The target is an HMA domain-containing protein from Chloroflexota.

Target sequence: MEFRALRIPTLTEEVGVKLEGVLHSLPGVDDFSITLETQELRVHFDENQVAFRILIHELAKAGCSLKDIDAALLL

Starting binder sequence: SELVRRLIRRVVDALELGLDSVDEITEKSPDKSRAYEEVDAKIKSIFRDVGLFLGRRSPEIAPIIAEAVRSYLIELLEKLERLLREVEREQ

A model of the two together, with the target as the first chain:
């Protein structure tokens, strides 16, 4: 079980709804929260079911470009 | 150790995100000049973030990451030297 926090400067209510849909549909995502005020996504996932690299590409399909995901909270 | 493994994984995740972001910018940009500016900014941001992280974690992982960075720079240098020889041969 892994945890990651991502900052997504382009996060809006509309994008957030799409991200929630993706995260609900992904096997291995245990829990997540989206905070519009801080533009953050927090996710708990089972790395044996979904790799982090796969997770971010699935999020990109929902409308946040990879270039717009800020790595600072990963570190 | 488990601490070291977790710290290295966080760096790997950040680097993979950065690399995939660069690929996205390159593939989707209609303007080559704009793409170069975006790639440059992204690469600088990745190095800044990783450097700050290593500074905070020096005793645990800095030697390991430094050796990995050194090894990468050696490979890059060799590649660029080969490219330079190719360009000079065409002269």
């Amino acid at each position: 079980m892994e945890f990651r926090a991502l900052r997504i400067p382009t996060l809006t209510e509309e994008v957030g709804v799409k991200l929630e849909g993706v995260l609900h549909s992904l096997p291995g995502v245990d829990d997540f929260s989206i905070t519009l005020e801080t533009q953050e996504l927090r996710v708990h996932f089972d790395e044996n079911q979904v790799a982090f690299r796969i997770l971010i590409h699935e999020l990109a399909k929902a409308g946040c470009s990879l270039k717009d995901i800020d790595a600072a909270l990963l570190l | 150790s488990e601490l070291v493994r977790r710290l290295i994984r966080r760096v790997v995740d950040a680097l993979e995100l950065g690399l995939d972001s660069v690929d996205e910018i390159t593939e989707k940009s209609p303007d080559k000049s704009r793409a170069y500016e975006e790639v440059d900014a992204k690469i600088k941001s990745i190095f800044r973030d990783v450097g700050l992280f290593l500074g905070r974690r020096s005793p645990e992982i800095a030697p390991i990451i430094a050796e990995a960075v050194r090894s990468y720079l050696i490979e890059l240098l060799e590649k660029l030297e080969r490219l330079l020889r190719e360009v000079e041969r065409e002269q």

Nothing here is measured in a lab: the structures and the verdict on each mutation are computed predictions.

Step 1 puts S21R into the binder, and it ranks worse than the starting design. Ser21, on the binder's first helix, hydrogen bonds to the backbone of target Leu66 and sits against Leu66 and Lys67. The variant has no reliable predicted binding mode. Arginine is probably too long for this spot, and it brings a positive charge close to the target's lysine.

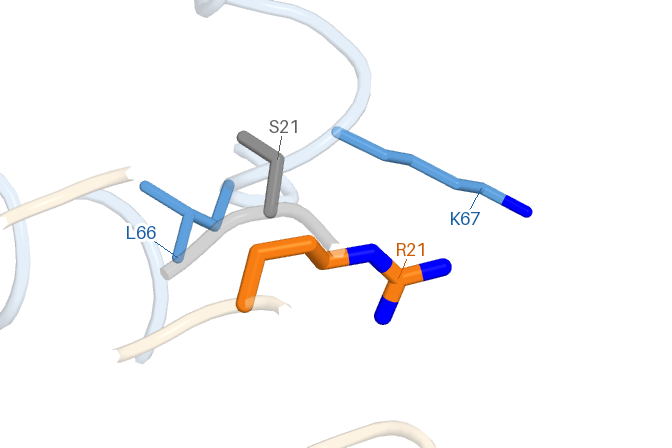
S21R beside target Leu66 and Lys67, with the old side chain in gray, the new one in orange and target residues in blue, as in all the close-ups. Dashes in these pictures mark polar contacts in a single prediction; a bond that most other predictions lack is treated as absent in the text.

Step 2 is K42P, and predicted affinity falls sharply. From the binder's second helix, Lys42 donates hydrogen bonds to the backbone of target Lys67 and Ile69. Proline cannot make those bonds and tends to break helices, and either problem could explain why no convincing complex emerges.

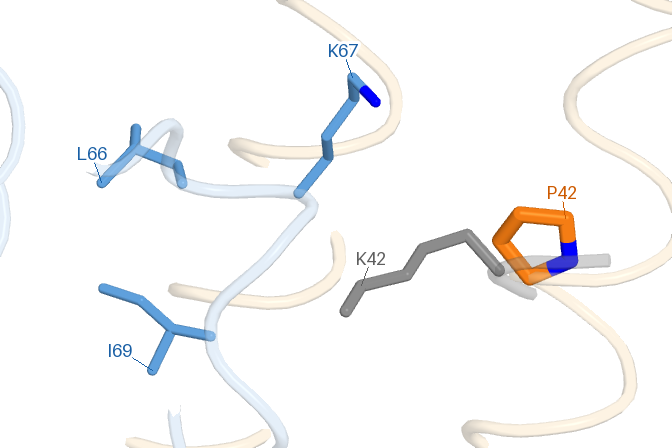
K42P, laid onto the parent's pose, with target Leu66, Lys67 and Ile69.

Step 3, A66G/R85E, ranks about level with the parent sequence, meaning the best design so far. Both positions are on the binder's third helix, and neither makes a consistent contact with the target before or after. That distance from the interface likely explains why even a charge reversal goes unnoticed.

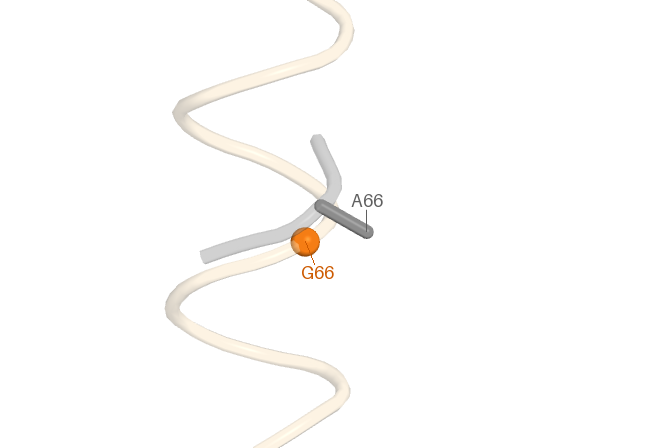
A66G, with no target residue near enough to be drawn.

With V50I in step 4, predicted affinity is essentially unchanged. Val50 on the binder's second helix only grazes target Leu75, and isoleucine does the same, so the extra carbon adds no real packing. The parent sequence stays as it is.

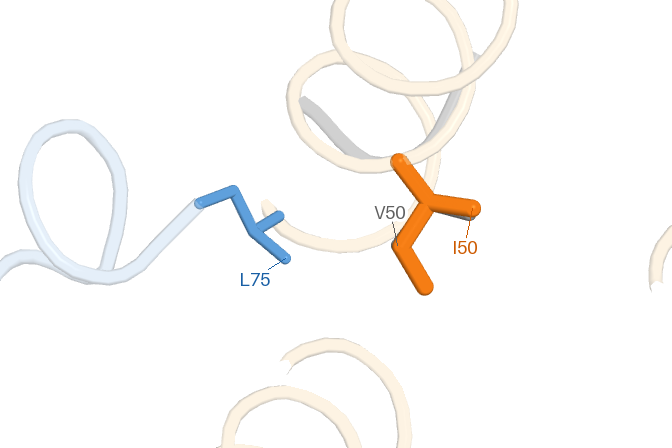
V50I next to target Leu75.

Step 5 combines D20Y/E24D and ranks worse. Binder Asp20 forms a salt bridge with target Arg53, and both hydrogen bonds to and rests against His57. Binder Glu24 lies along target Ser65 and Leu66, hydrogen bonding to the backbone of Leu66 and Lys67. Tyrosine removes the first charge, while the shorter aspartate may not reach the loop. The variant's placement is uncertain, and the blame cannot be divided between the mutations.

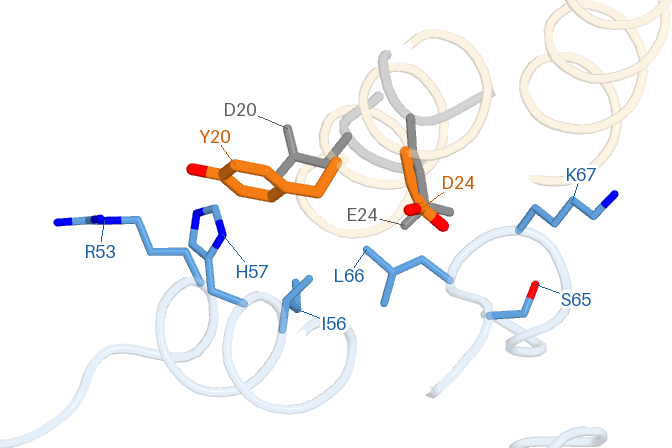
D20Y/E24D with target Arg53, Ile56, His57, Ser65, Leu66 and Lys67.

Step 6 tries L17R/E24Q, which ranks far worse. Leu17, on the binder's first helix, nestles among target Ile56, Ile69 and Ala71, a hydrophobic patch where a charged arginine would be costly to bury. Glutamine also takes away the charge of binder Glu24. No dependable pose is predicted, and although the buried charge is my main suspect, this pair cannot establish that.

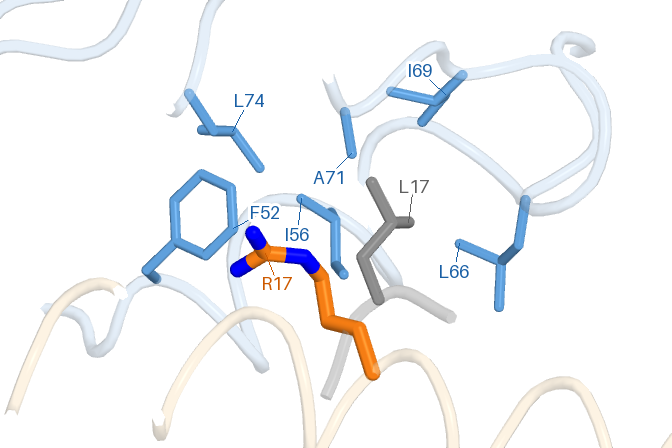
L17R, laid onto the parent's pose, among target Phe52, Ile56, Leu66, Ile69, Ala71 and Leu74.

In step 7, S21F lowers predicted affinity. As with arginine, a well-defined complex is lost. Phenylalanine is uncharged, so the likelier common problem is size: both are much larger than the binder's serine, whose small hydroxyl can bond to the backbone of target Leu66 at close quarters.

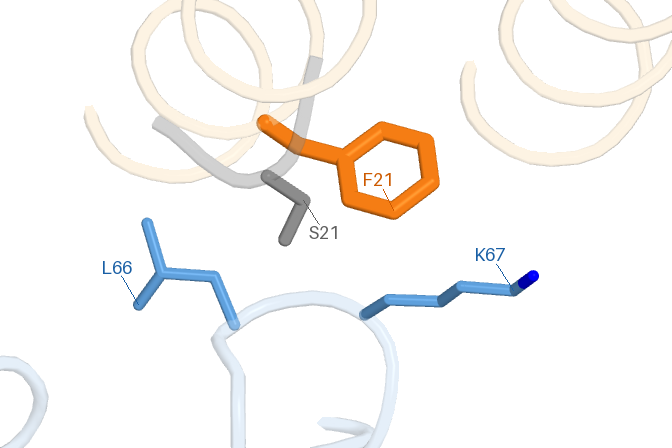
S21F beside target Leu66 and Lys67.

Step 8 is I25E, and it ranks below the parent sequence. Binder Ile25 packs against target Lys67. An acid beside a lysine sounds attractive, but the variant cannot be placed with confidence. Much of a lysine side chain is hydrocarbon, and isoleucine presumably covers that part better than glutamate can.

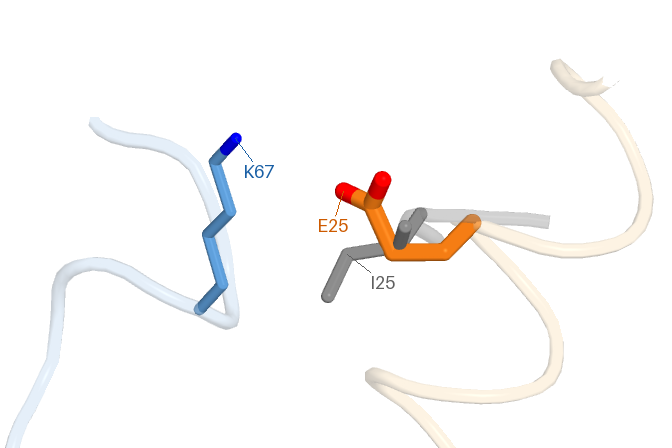
I25E next to target Lys67.

Step 9 makes R6K, and predicted affinity rises. Arg6, near the start of the binder's first helix, has no lasting target contact, whereas Lys6 forms a salt bridge with target Glu2. Contacts shift elsewhere too. Binder Ala14 moves from target Leu75 to Leu73, and binder Leu52 and Phe53 pick up target Leu74 and Leu73, respectively. Binder Ser21 stops packing on target Leu66, and binder Lys42 loses its bond to target Ile69. The gain may come from the salt bridge, the repacking or both. This variant becomes the parent sequence.

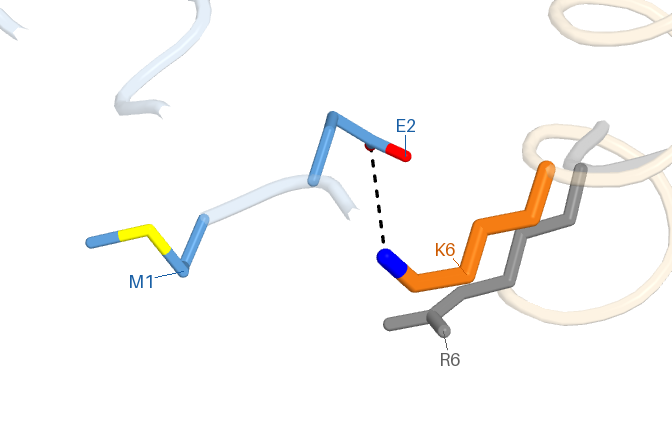
R6K with target Met1 and Glu2.

Step 10, E16K/R56E, ranks far worse. Binder Glu16 packs against target Arg53 and forms a salt bridge with it, while binder Arg56 only brushes target Leu74. No trustworthy pose remains. A lysine facing the target's arginine would turn attraction into repulsion, which is a plausible cause, though R56E may contribute.

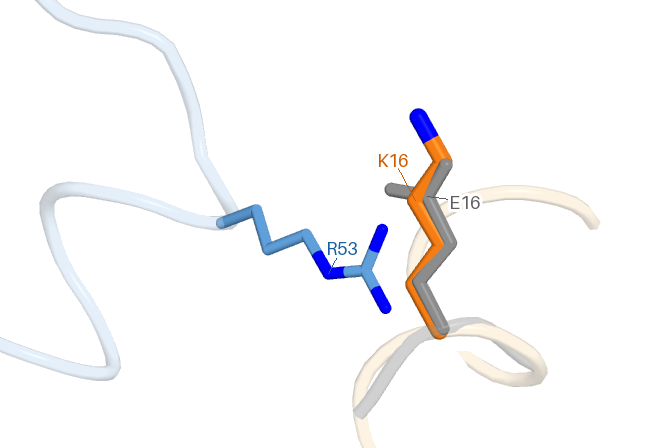
E16K next to target Arg53.

For L52Y in step 11, predicted affinity falls. Leu52 on the binder's second helix packs against target Leu74, and tyrosine fails to hold any contact. Binder Ala14 and Phe53 also trade target Leu73 for Leu75. The larger, more polar ring seems to unsettle the fit around the target's terminal leucines.

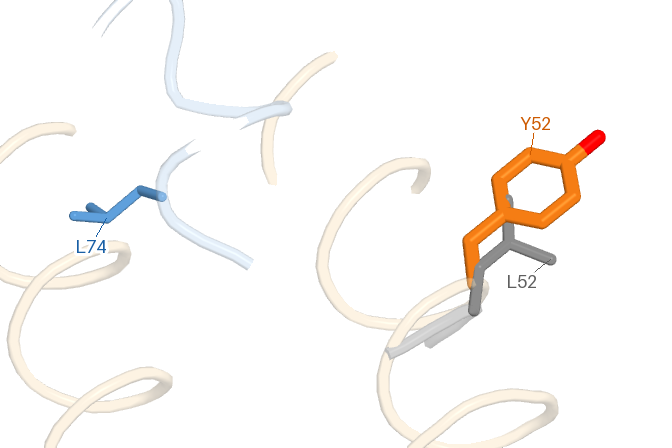
L52Y next to target Leu74.

Step 12 pairs E16A/K42R, and the ranking hardly moves. Binder Ala16 still touches target Arg53 but gives up the salt bridge. Binder Arg42 bonds to the backbone of target Leu66 and Ile69 instead of Lys67, which it now packs against. Elsewhere, binder Arg10 gains contacts with target Leu74 and Leu75, while binder Ala14, Ser21 and Glu38 each lose an interaction. Gains and losses may cancel, but the Glu16 salt bridge appears dispensable in this combination. Neither mutation is kept.

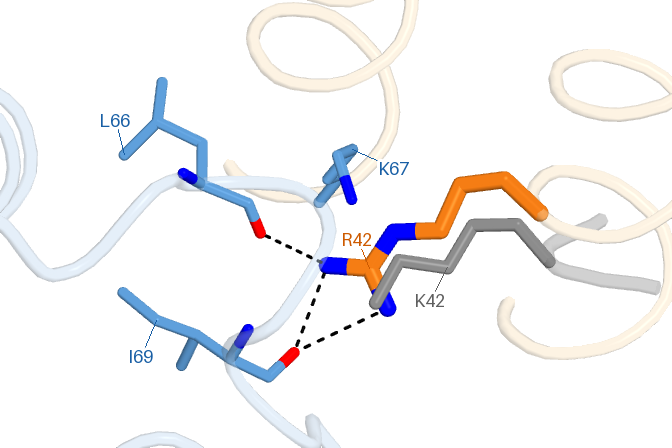
K42R with target Leu66, Lys67 and Ile69.

Step 13 is R10Y, which ranks worse. Binder Arg10 hydrogen bonds to the backbone of target Leu73 but sits close to the like charge of target Arg4. Tyrosine removes that repulsion and packs on Arg4, yet the backbone bond disappears, as does the salt bridge from binder Lys6 to target Glu2. Those losses apparently outweigh the relief.

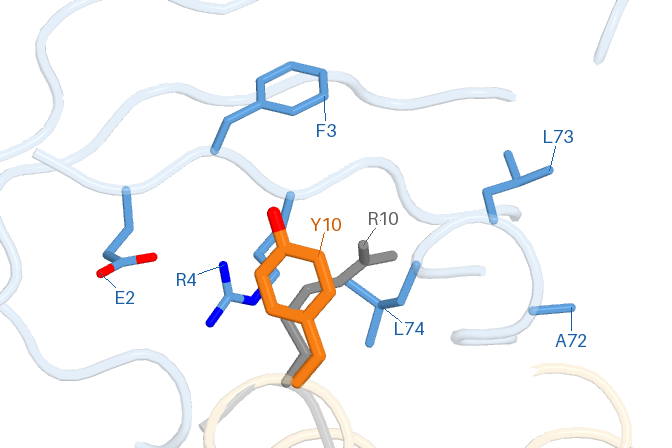
R10Y among target Glu2, Phe3, Arg4, Ala72, Leu73 and Leu74.

With R9I/E24K in step 14, predicted affinity drops steeply. Binder Arg9 makes only glancing contact with target Arg4, whereas binder Glu24 bonds to the backbone of target Leu66 and Lys67. Lysine cannot accept those hydrogen bonds and adds positive charge near Lys67. That makes E24K the likelier reason no credible complex is found, though it is not tested alone.

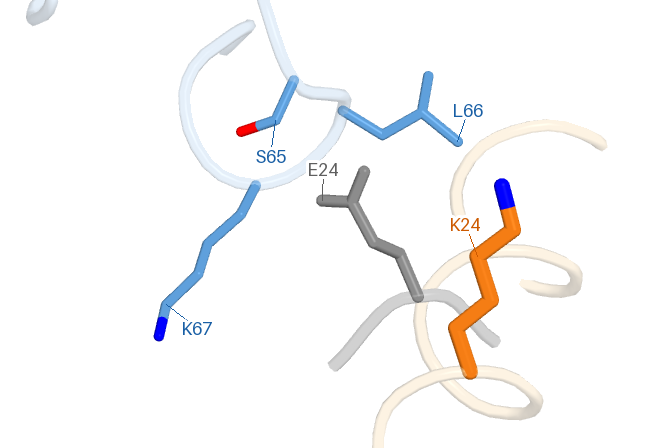
E24K with target Ser65, Leu66 and Lys67.

Step 15 takes E24Q by itself, and it ranks worse. Binder Gln24 keeps the backbone bond to target Leu66 and adds a bond to Ser65, but loses the one to Lys67. Packing around the target's terminal leucines also shifts from Leu73 and Leu74 toward Leu75. A carboxylate, with two oxygens to accept hydrogen bonds, seems to suit this loop better than an amide. The milder drop also hints that L17R did much of the damage in step 6, although the parent sequence differs.

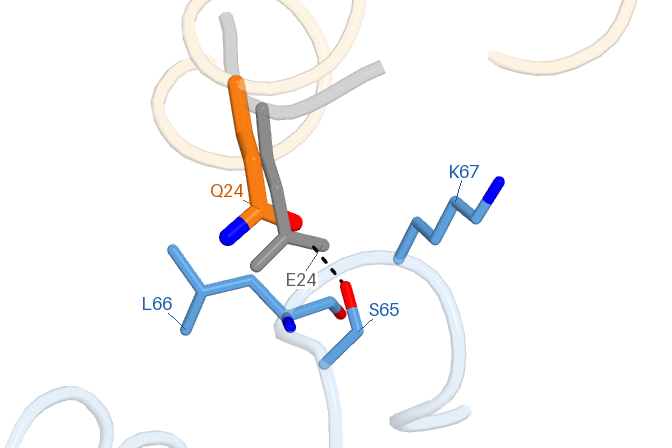
E24Q with target Ser65, Leu66 and Lys67.

Step 16, L17K, ranks far below the parent sequence. This time the binder's leucine is the only residue replaced, and that is enough to leave the pose unresolved. The result supports the idea that the patch formed by target Ile56, Ile69 and Ala71 does not accommodate a positive charge.

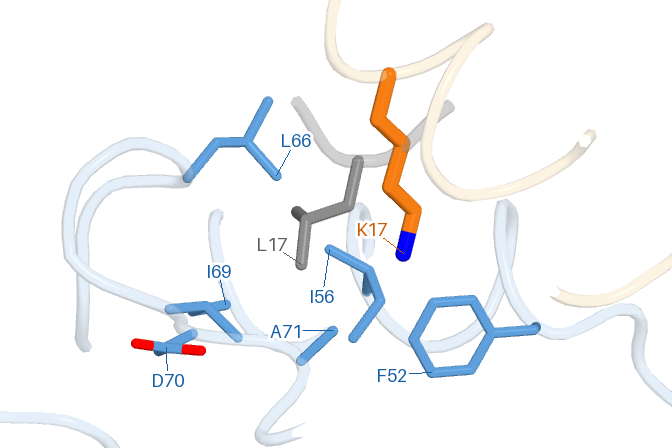
L17K, laid onto the parent's pose, among target Phe52, Ile56, Leu66, Ile69, Asp70 and Ala71.

Step 17 tries L17F, and predicted affinity falls a long way. Binder Phe17 still packs on target Ile56 and Ile69, but touches Leu66 in place of Ala71. Binder Ala14 loses target Leu73, binder Arg5 loses a salt bridge with target Glu2, and binder Ser21 and Lys42 rearrange their loop contacts. These changes do not fully explain so large a drop. My inference is that the patch needs leucine's shape as well as its hydrophobicity.

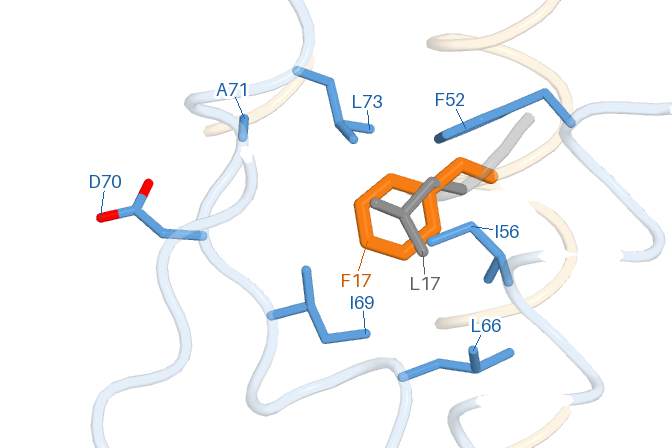
L17F among target Phe52, Ile56, Leu66, Ile69, Asp70, Ala71 and Leu73.

Step 18 combines A14L/D49K and ranks far better. On the binder's first helix, Ala14 touches only target Leu73, while Leu14 reaches both Ala71 and Leu73. On its second helix, Asp49 sits unfavorably near target Asp70, and Lys49 turns that pairing into a salt bridge. A few binder contacts go: Arg5 with target Glu2, Leu17 with target Ala71, and Leu52 with target Leu74. Fuller packing and matched charges are both plausible contributors, and their shares cannot be separated. Both mutations enter the parent sequence.

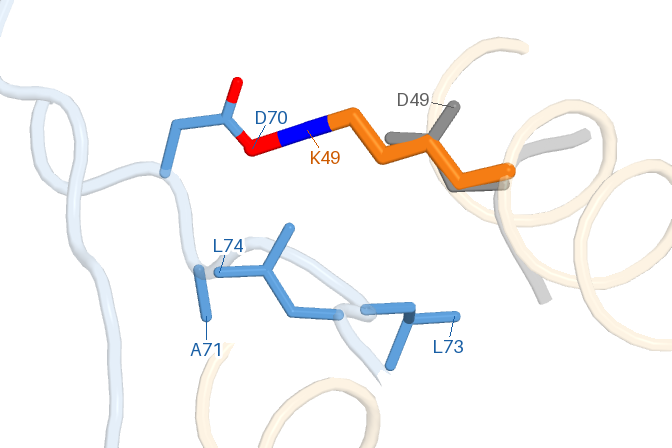
D49K with target Asp70, Ala71, Leu73 and Leu74.

Step 19 is R10Q, and predicted affinity goes up. In this parent sequence, binder Arg10 packs on target Arg4 and Leu73 and bonds to the backbone of Leu74, still with its charge near Arg4. Glutamine keeps those contacts, adds packing on Leu74 and sheds the charge. Binder Lys49 and Arg57 gain backbone bonds to target Ala71 and Leu75, respectively, and binder Lys42 now packs on target Lys67. Unlike tyrosine, glutamine removes the repulsion while preserving a backbone hydrogen bond, which probably explains the difference. The mutation is kept.

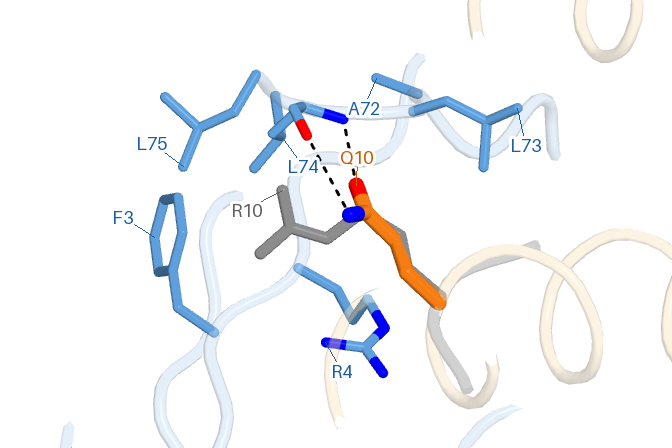
R10Q among target Phe3, Arg4, Ala72, Leu73, Leu74 and Leu75.

The best design overall carries R6K/R10Q/A14L/D49K. It ranks far better than the start, and its interface is predicted with confidence.

Final binder sequence: SELVRKLIRQVVDLLELGLDSVDEITEKSPDKSRAYEEVDAKIKSIFRKVGLFLGRRSPEIAPIIAEAVRSYLIELLEKLERLLREVEREQ

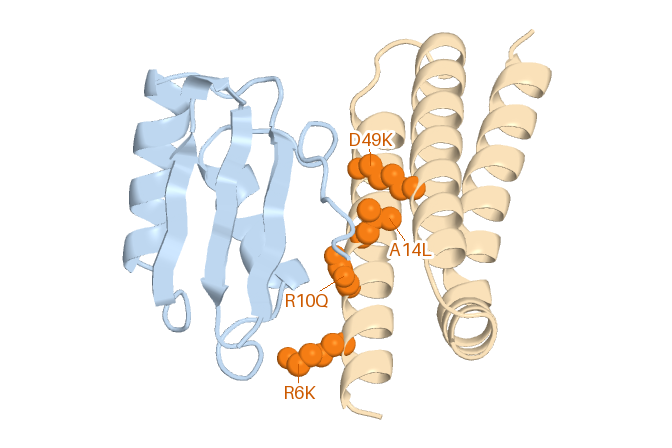
The whole final complex, with the target in pale blue, the binder in pale orange and the side chains that differ from the start as orange spheres.

For this target, the predictions favor a hydrophobic center supplied mainly by the binder's first helix. Leu17 fits against target Ile56 and Ile69, and both lysine and phenylalanine do much worse there. Binder Leu14 covers target Ala71 and Leu73, with binder Val11 and Phe53 adding to the packing on the target's leucine-rich tail.

Along the target loop from Ser65 to Lys67, the preferred binder residues are a small serine at 21, a glutamate at 24 to accept backbone hydrogen bonds, a hydrophobic isoleucine at 25, and a long hydrogen bond donor at 42 (lysine, or possibly arginine). Binder position 10 does best with glutamine, which can bond to the target's backbone without repelling its Arg4.

Around that center, the favored design matches charges. Binder Lys6 and Lys49 meet target Glu2 and Asp70, binder Asp13 and Glu38 meet target Arg4 and Lys67, and binder Glu16 and Asp20 meet target Arg53. The predictions argue against bulky residues at binder position 21, tyrosine at 10 or 52, proline at 42, glutamate at 25, positive charge at 17 and, less certainly, lysine at 16 or 24.